The target was a putative transcription regulator from Desulfovibrio ferrophilus that contains a helix-turn-helix domain; the sequence used may be one domain of the protein. The site examined was a patch of helices and adjoining loops, and the binder was a nanobody.

Target sequence: MEKIIVNLCESLHLQKPNRQARLKAWMVTYGLESRELARAAGVSPQMMSMIISGRRAPRERIERLVQAGVPRELLPDPREGKRSSSSSIA

Starting nanobody: QVQLVETGGGLVQAGGSLRLSCATSGFILGLAELGWYRQAPGKERELVASIDRSGTLKYADSVKGRFTISRDNAKNTISLEMNSLKPDDTAVYYCNIRLTRPGGKDNWGQGTQVTVSS

The two are predicted to dock like this:
């Protein structure tokens, strides 16, 4: 019985919150919806979704969100917004 | 760039009403403590009304029941509806926004004059 419960937890990938999860939790804590962030950053809802997930990290839009009050550590790093982990030059 | 601009001040007779408006840009109002302050000649600036980030309202005792603070996140505006005005309400009224993050600073507008004649 315990083996099945442990396997289920591992299947669900119950781990420490990542950046996106921390951002979403922070938004819930302050009663914020993605549309409010999108308006502050001047982006479409689709672009805001990509920023929240970290698939896009446009530097100018990230700075707008920081200036509007979103903590920088909860936003994707513009330099790491691309799939940069495939390179290990140095 | 953040900005706050107050409008709606003016001269009004005692017992009258005014609605002050504060146009804001560059803020997410849900992340801030919002307020209206006033300063009469020879006096210190005092809190009139505030909305904290959780939505809790506070009013100075001298304005309770007469003034109503509100915010409109869609329009990025903060309002103060002032009813039953008294000559003692004469002051320059200031809009204030303080972001609720470490190192957050007060952001002030330039103020709008309210003058209540008897």
């Amino acid at each position: 019985m315990e083996k099945i419960i442990v396997n289920l937890c591992e299947s669900l990938h119950l781990q420490k919150p990542n950046r996106q999860a921390r951002l979403k939790a922070w938004m819930v804590t302050y009663g914020l919806e993605s549309r409010e962030l999108a308006r502050a950053a001047g982006v479409s809802p689709q672009m805001m979704s990509m920023i929240i997930s970290g698939r896009r990290a446009p530097r100018e839009r990230i700075e707008r969100l920081v200036q509007a009050g979103v903590p920088r550590e909860l936003l994707p790093d513009p330099r790491e917004g691309k799939r940069s982990s495939s390179s290990s030059i140095a | 760039q953040v900005q706050l601009v107050e409008t709606g001040g003016g001269l009004v007779q005692a017992g009258g009403s005014l609605r002050l408006s504060c146009a804001t840009s560059g803020f997410i109002l849900g992340l801030a403590e919002l307020g209206w302050y006033r300063q009469a000649p020879g006096k210190e600036r005092e809190l009139v009304a505030s909305i904290d980030r959780s939505g809790t309202l506070k009013y100075a005792d001298s304005v309770k029941g007469r003034f109503t603070i509100s915010r409109d996140n869609a329009k990025n505006t903060i309002s103060l509806e002032m009813n039953s005005l008294k000559p003692d309400d004469t002051a320059v009224y200031y809009c204030n926004i303080r972001l609720t993050r470490p190192g957050g600073k007060d952001n002030w507008g330039q103020g709008t004059q309210v003058t209540v004649s008897s």

Numbering is sequential along each chain and follows no antibody scheme. The site included target Trp26, residues 30 to 40 in part, and much of the stretch from Arg64 to Arg72. All structures and binding outcomes were estimated by computation, and none was measured. Each round modified the current lead and was compared with it.

## Round 1

Ser54Asp+Thr100Ile+Arg101Gln+Pro102Arg altered CDR2 and CDR3 of the starting design, which had no reliable docked position and so no assignable contacts. Predicted binding was essentially unchanged. The variant could not be placed either, and the starting design remained the current lead.

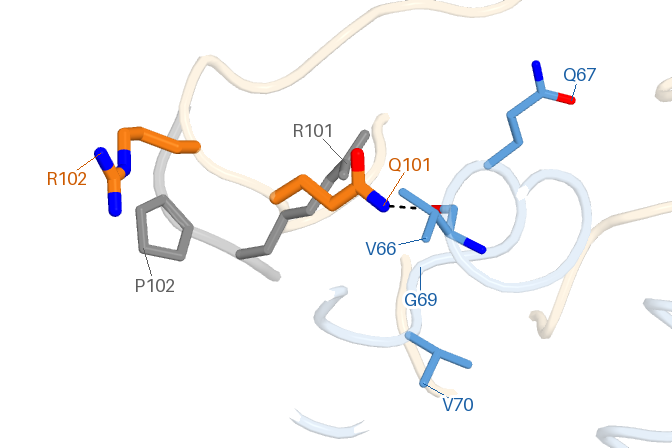
Arg101Gln+Pro102Arg near target Val66, Gln67, Gly69 and Val70, with old side chains gray, new ones orange and target residues blue. Only one of the repeated predictions is pictured each time, with dashes for its possible hydrogen bonds; the text counts only contacts that most of the models share.

## Round 2

Gly30Phe+Leu31Val changed two CDR1 residues with no established contacts. Predicted affinity fell, and the pair was dropped. With neither design reliably docked, the cause was unclear.

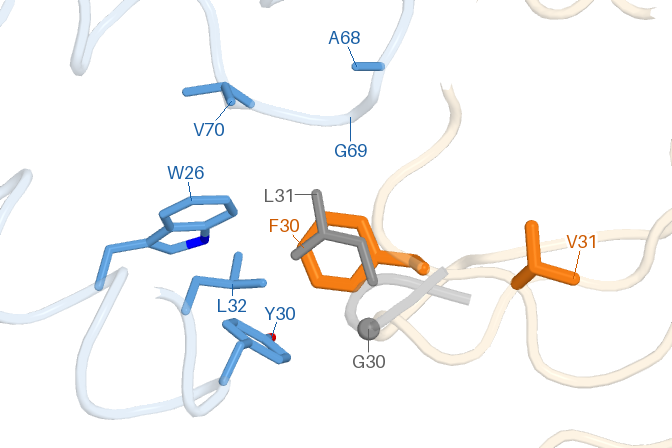
Gly30Phe+Leu31Val near target Trp26, Tyr30 and Leu32.

## Round 3

Ile28Leu+Arg101Gly exchanged isomers in CDR1 and removed a charge from CDR3, again at positions without known partners. The computed outcome was neutral. No defined interface emerged, and neither substitution was kept.

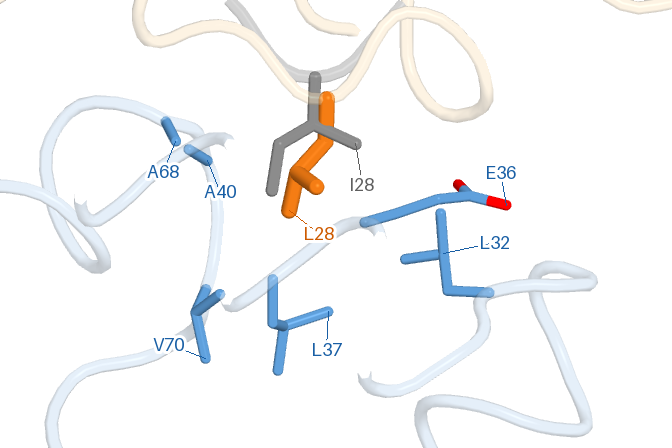
Ile28Leu near target Leu32, Leu37 and Ala68.

## Round 4

Gly30Lys+Arg53Asn added a positive charge to CDR1 and removed one from CDR2 of the still unplaced nanobody. Predicted binding was far stronger, and this variant became the current lead. It docked in a defined position, with Lys30 forming a salt bridge to target Glu36, hydrogen bonding to the backbone of target Gly31 and lying against target Leu32. Asn53 had no consistent partner. The lysine plausibly anchored the loop, although the two substitutions were not tested separately.

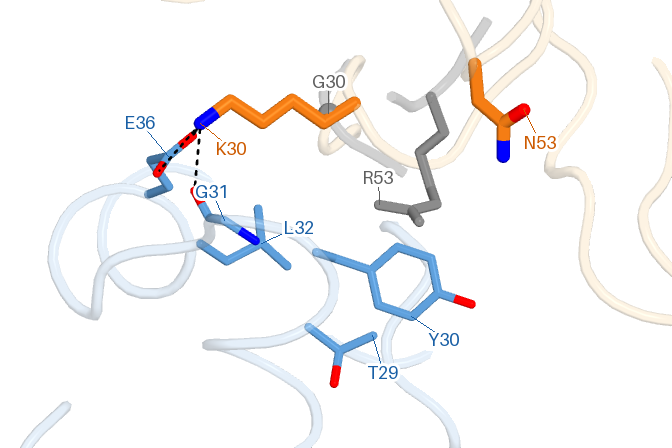
Gly30Lys+Arg53Asn with target Gly31, Leu32 and Glu36.

## Round 5

Gly26Asp+Phe27Met+Ile28Phe+Leu31Ser rewrote much of CDR1. Binder Gly26 and Phe27 had grazed target Gln67 and Ala68. Ile28 had rested on target Leu37, Ala40 and Ala68, sharing a backbone hydrogen bond with the last, while Leu31 contacted target Trp26, Tyr30, Leu32 and Gly69. The result was a large predicted loss, and the set was discarded. Docking became uncertain, perhaps because one hydrophobic anchor grew bulkier while another turned small and polar.

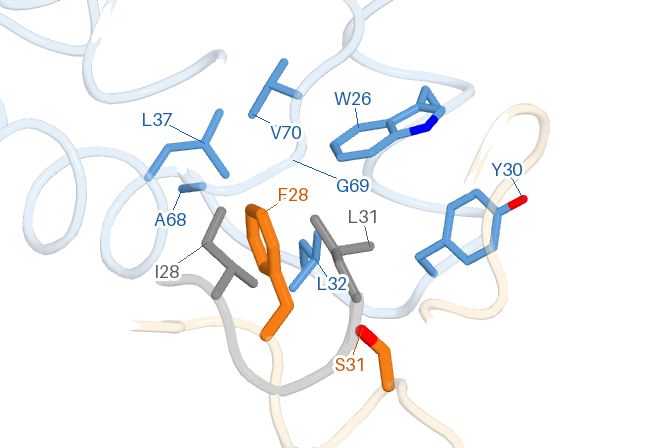
Ile28Phe+Leu31Ser near target Trp26, Tyr30, Leu37 and Ala68.

## Round 6

Leu31Phe alone placed a ring where leucine had met target Trp26, Tyr30, Leu32 and Gly69. Predicted affinity fell sharply, and leucine stayed. The complex was no longer well defined, suggesting that this aromatic-lined hollow could not accommodate the larger side chain.

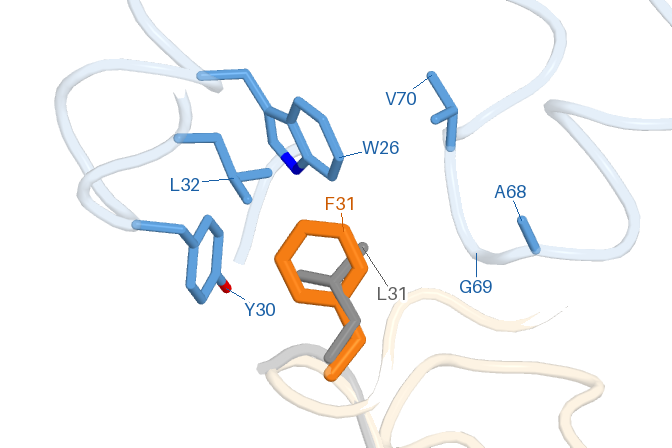
Leu31Phe near target Trp26, Tyr30, Leu32 and Gly69.

## Round 7

Gly26Asp+Phe27Met+Leu31Phe+Leu99Ser combined previously tried CDR1 substitutions with replacement of CDR3 Leu99, which had lain against target Ala68 and Gly69. The variant was expected to be a much weaker binder and was set aside. It could not be docked reliably. Since Leu31Phe had that effect alone, the importance of Leu99 remained unresolved.

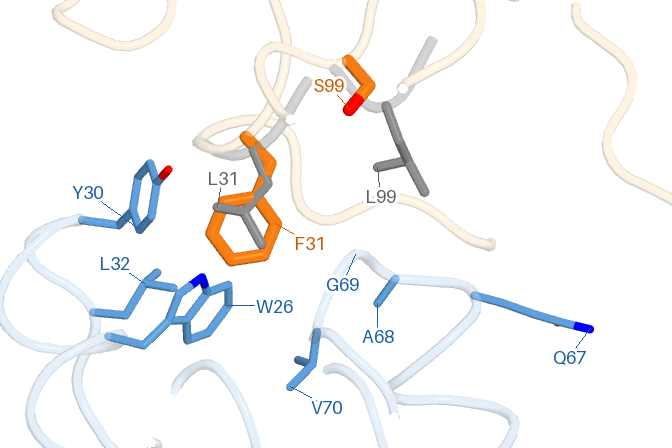
Leu31Phe+Leu99Ser near target Trp26, Tyr30, Ala68 and Gly69.

## Round 8

Leu31Met put a flexible, unbranched chain in place of the leucine beside target Trp26 and Tyr30. This was computed to be strongly unfavorable and was not retained. No dependable binding mode remained. Hydrophobicity alone was apparently insufficient here, and a compact, branched shape may have mattered.

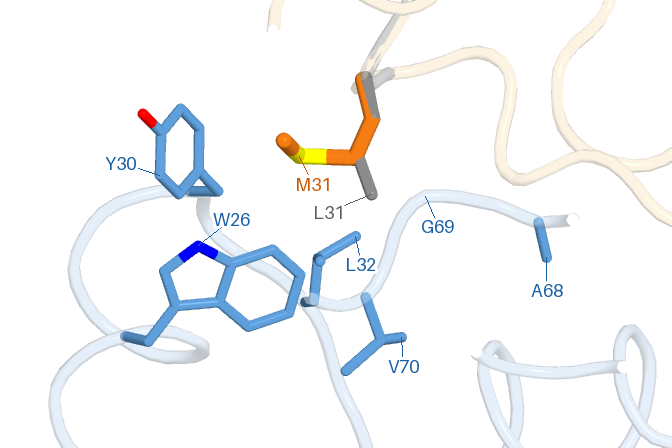
Leu31Met near target Trp26, Tyr30, Leu32 and Gly69.

## Round 9

Phe27Tyr+Ile28Asn+Lys30His+Leu31Ala replaced the peripheral Phe27, both hydrophobic anchors of CDR1 and the lysine paired with target Glu36. Predicted binding was far weaker, leaving the current lead in place. The variant had no clear position on the target. Reduced nonpolar surface and a mostly uncharged histidine could each have contributed.

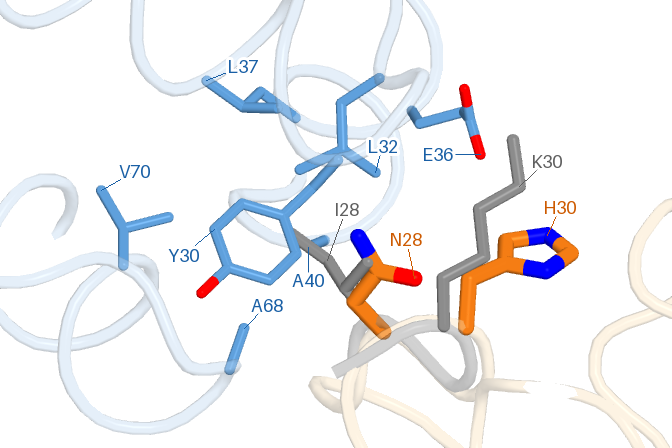
Ile28Asn+Lys30His, overlaid on the earlier design's pose, near target Leu32, Glu36, Leu37 and Ala68.

## Round 10

Gly26Ala+Phe27Val+Lys30Arg+Arg101Ile changed two peripheral CDR1 residues, the salt-bridging lysine and CDR3 Arg101, which had hydrogen bonded to the backbone of target Val66. A large predicted loss followed, and the set was rejected. Docking was again unreliable. Keeping a positive charge at binder position 30 was not enough in this combination, but no single substitution could be blamed.

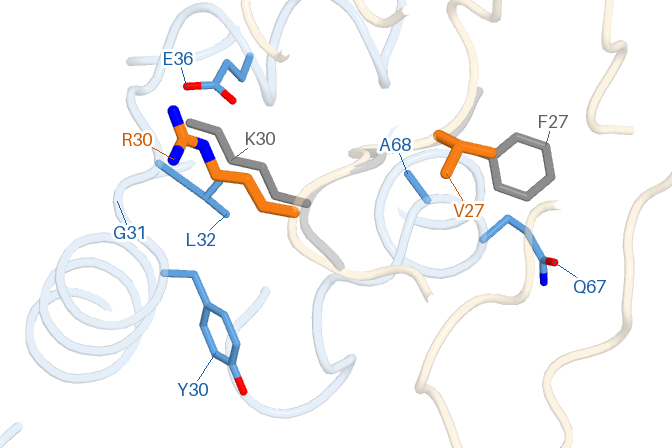
Lys30Arg+Phe27Val near target Gly31, Glu36, Gln67 and Ala68.

## Round 11

Gly26Trp+Leu31Val enlarged a residue that had brushed target Gln67 and Ala68 and shortened the leucine in the hollow. Predicted affinity held about level, so the current lead stayed. The binder's new tryptophan lay against target Arg64, Gln67 and Ala68, while Val31 kept target Trp26, Tyr30 and Gly69 but no longer reached target Leu32. Branched valine appeared to be tolerated, although opposing effects may have cancelled.

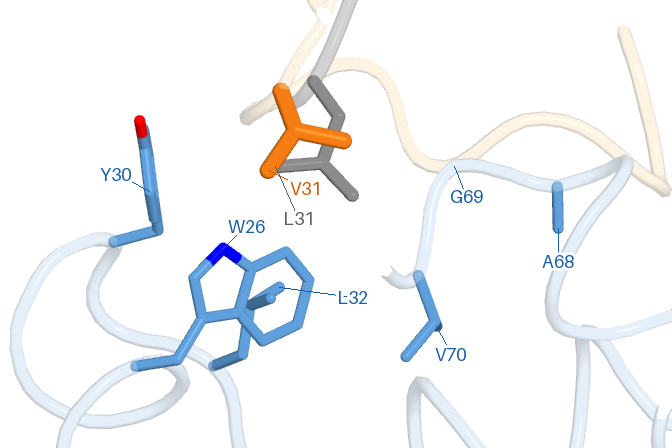
Leu31Val near target Trp26, Tyr30, Leu32 and Gly69.

## Round 12

Phe27Leu trimmed a CDR1 residue that only skimmed target Gln67 and Ala68. Predicted binding was stronger, and the variant became the current lead. Leucine made the same marginal contacts, so these did not explain the gain.

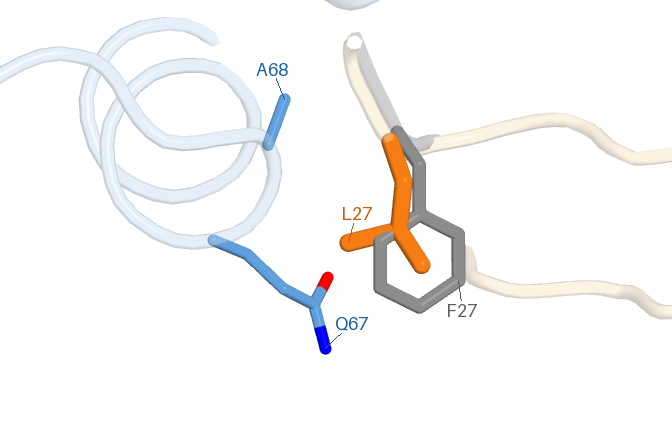
Phe27Leu beside target Gln67 and Ala68.

## Round 13

Gly26Leu+Leu27Arg+Leu31Ile+Arg101Asn altered the CDR1 edge near target Gln67 and Ala68, the leucine in the hollow and the arginine bonded to target Val66. The set was computed to be highly unfavorable and was dropped. Binder Leu26 grazed target Ala68, and Arg27 settled on target Ala40 and Ala68. Ile31 made the same contacts as valine had, while Asn101 found no stable partner. Binder Ile28 also lost its backbone hydrogen bond, and Leu99 left target Ala68 and Gly69, suggesting that both loops had been unseated.

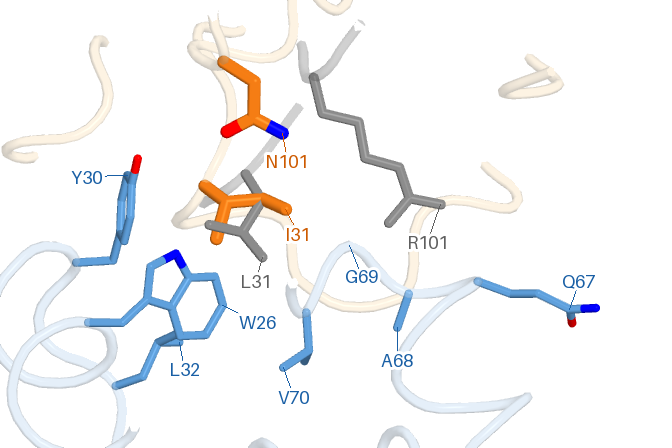
Leu31Ile+Arg101Asn near target Trp26, Tyr30, Gln67 and Gly69.

## Round 14

Ile28Leu+Leu31Val+Arg101Phe+Pro102Asn changed both loops. Ile28 had touched target Leu32, Ala40 and Ala68, Leu31 had filled the hollow, Arg101 had bonded to the target Val66 backbone, and Pro102 had lacked a regular partner. Predicted affinity rose greatly, making this the current lead.

Leu28 contacted target Leu32, Glu36, Leu37 and Ala68 and kept its backbone hydrogen bond. Val31 rested on target Trp26, Tyr30 and Gly69, and Phe101 on target Trp26, Tyr30 and Pro71. Asn102 hydrogen bonded to the backbone of target Val66, Val70 and Arg72 while packing against target Val66 and Pro71. The gain probably reflected this broader CDR3 interface, with a ring covering nonpolar surface and an amide satisfying exposed backbone, though all four substitutions came together.

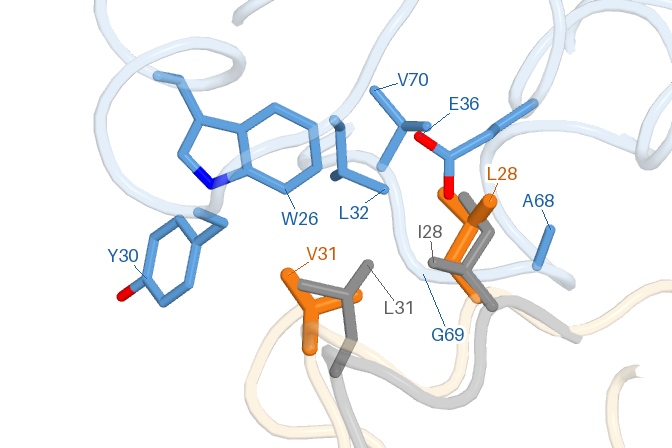
Ile28Leu+Leu31Val near target Trp26, Tyr30, Leu32 and Ala68.

## Round 15

Leu27Phe+Leu28Ile+Phe101Lys+Asn102Pro restored three starting residues and replaced the ring lying on target Trp26, Tyr30 and Pro71. Leu27 had been peripheral, Leu28 had packed around target Leu37, and Asn102 had bound the target backbone. The variant was expected to be a weaker binder and was not kept. CDR1 contacts changed little, but Lys101 only brushed target Val66, Val70 and Pro71, and Pro102 had no lasting contact. The diminished CDR3 interface was a likely cause.

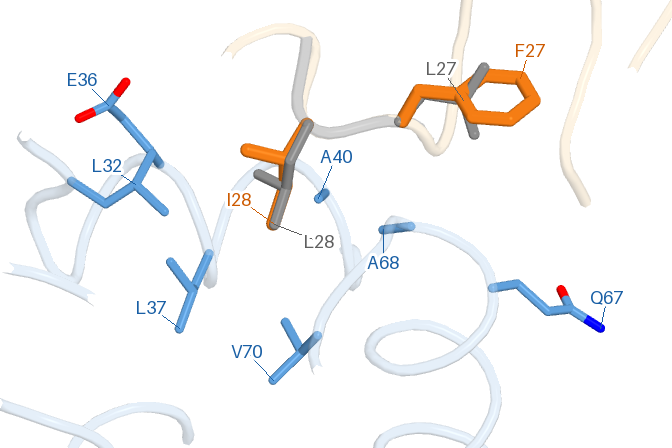
Leu28Ile+Leu27Phe near target Leu32, Leu37, Gln67 and Ala68.

## Round 16

Phe101Lys alone exchanged the ring against target Trp26, Tyr30 and Pro71 for a charged chain. Predicted binding was weaker, and phenylalanine was retained. Lysine just reached target Tyr30, and neighboring Asn102 lost its packing on target Val66 and Pro71 and its hydrogen bond to target Val70. The ring therefore seemed both to cover the aromatic patch and to position the asparagine.

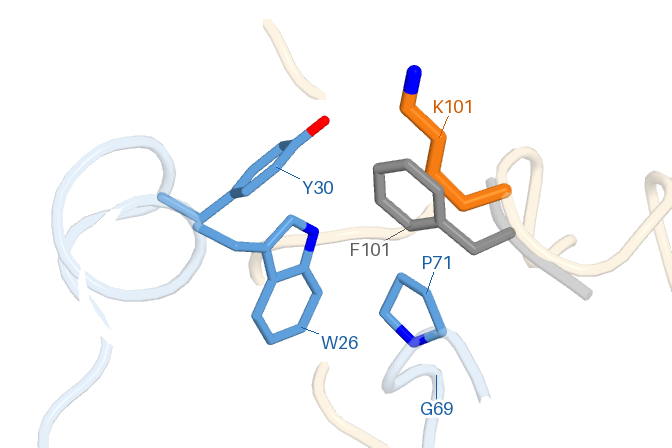
Phe101Lys near target Trp26, Tyr30 and Pro71.

## Round 17

Val31Ala+Asn102Gly shortened the residue on target Trp26, Tyr30 and Gly69 and removed the amide bonded to target Val66, Val70 and Arg72. Predicted affinity dropped steeply, and the pair was discarded. Ala31 kept the two aromatic contacts but lost target Gly69, and Gly102 made no persistent contact. Closer packing of binder Leu27 on target Ala68 did not compensate. The missing hydrogen bonds and an underfilled hollow may both have mattered.

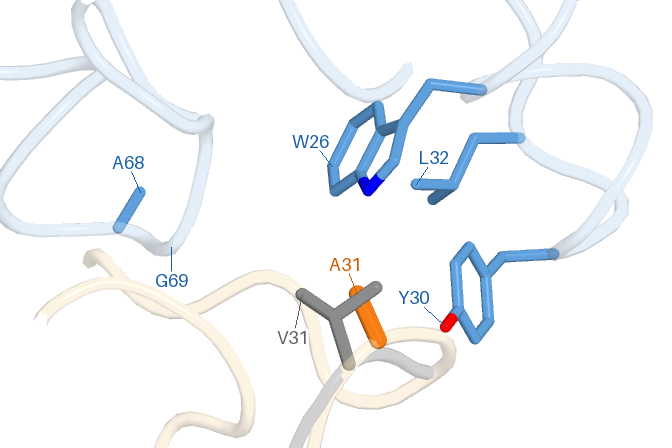
Val31Ala near target Trp26, Tyr30 and Gly69.

## Final design and target preferences

The best design came from round 14 and carried Phe27Leu+Ile28Leu+Gly30Lys+Leu31Val+Arg53Asn+Arg101Phe+Pro102Asn. Its modelled interface was well defined, and its predicted binding was far stronger than that of the starting nanobody.

Final sequence: QVQLVETGGGLVQAGGSLRLSCATSGLLLKVAELGWYRQAPGKERELVASIDNSGTLKYADSVKGRFTISRDNAKNTISLEMNSLKPDDTAVYYCNIRLTFNGGKDNWGQGTQVTVSS

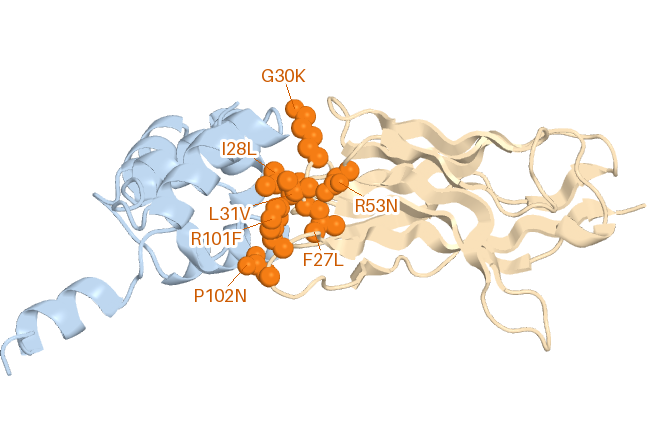
The final complex, with the target pale blue, the binder pale orange and side chains differing from the start as orange spheres.

The predictions favored an interface shared between CDR1 and CDR3. In CDR1, they favored leucine or isoleucine at position 28, backbone bonded to target Ala68; lysine at 30, paired with target Glu36; and valine or leucine at 31, against target Trp26 and Tyr30. Leucine was preferred to phenylalanine at peripheral position 27. In CDR3, the favored arrangement had Leu99 over target Ala68 and Gly69, an aromatic ring at 101 on target Trp26, Tyr30 and Pro71, and asparagine at 102 bonding to the target backbone.

Single substitutions argued against phenylalanine or methionine at binder position 31 and lysine at 101. Shrinking position 31 to alanine or serine, making 28 polar or aromatic, and replacing Lys30, Leu99 or Asn102 also accompanied predicted losses, but only in combinations, so those cautions were less certain.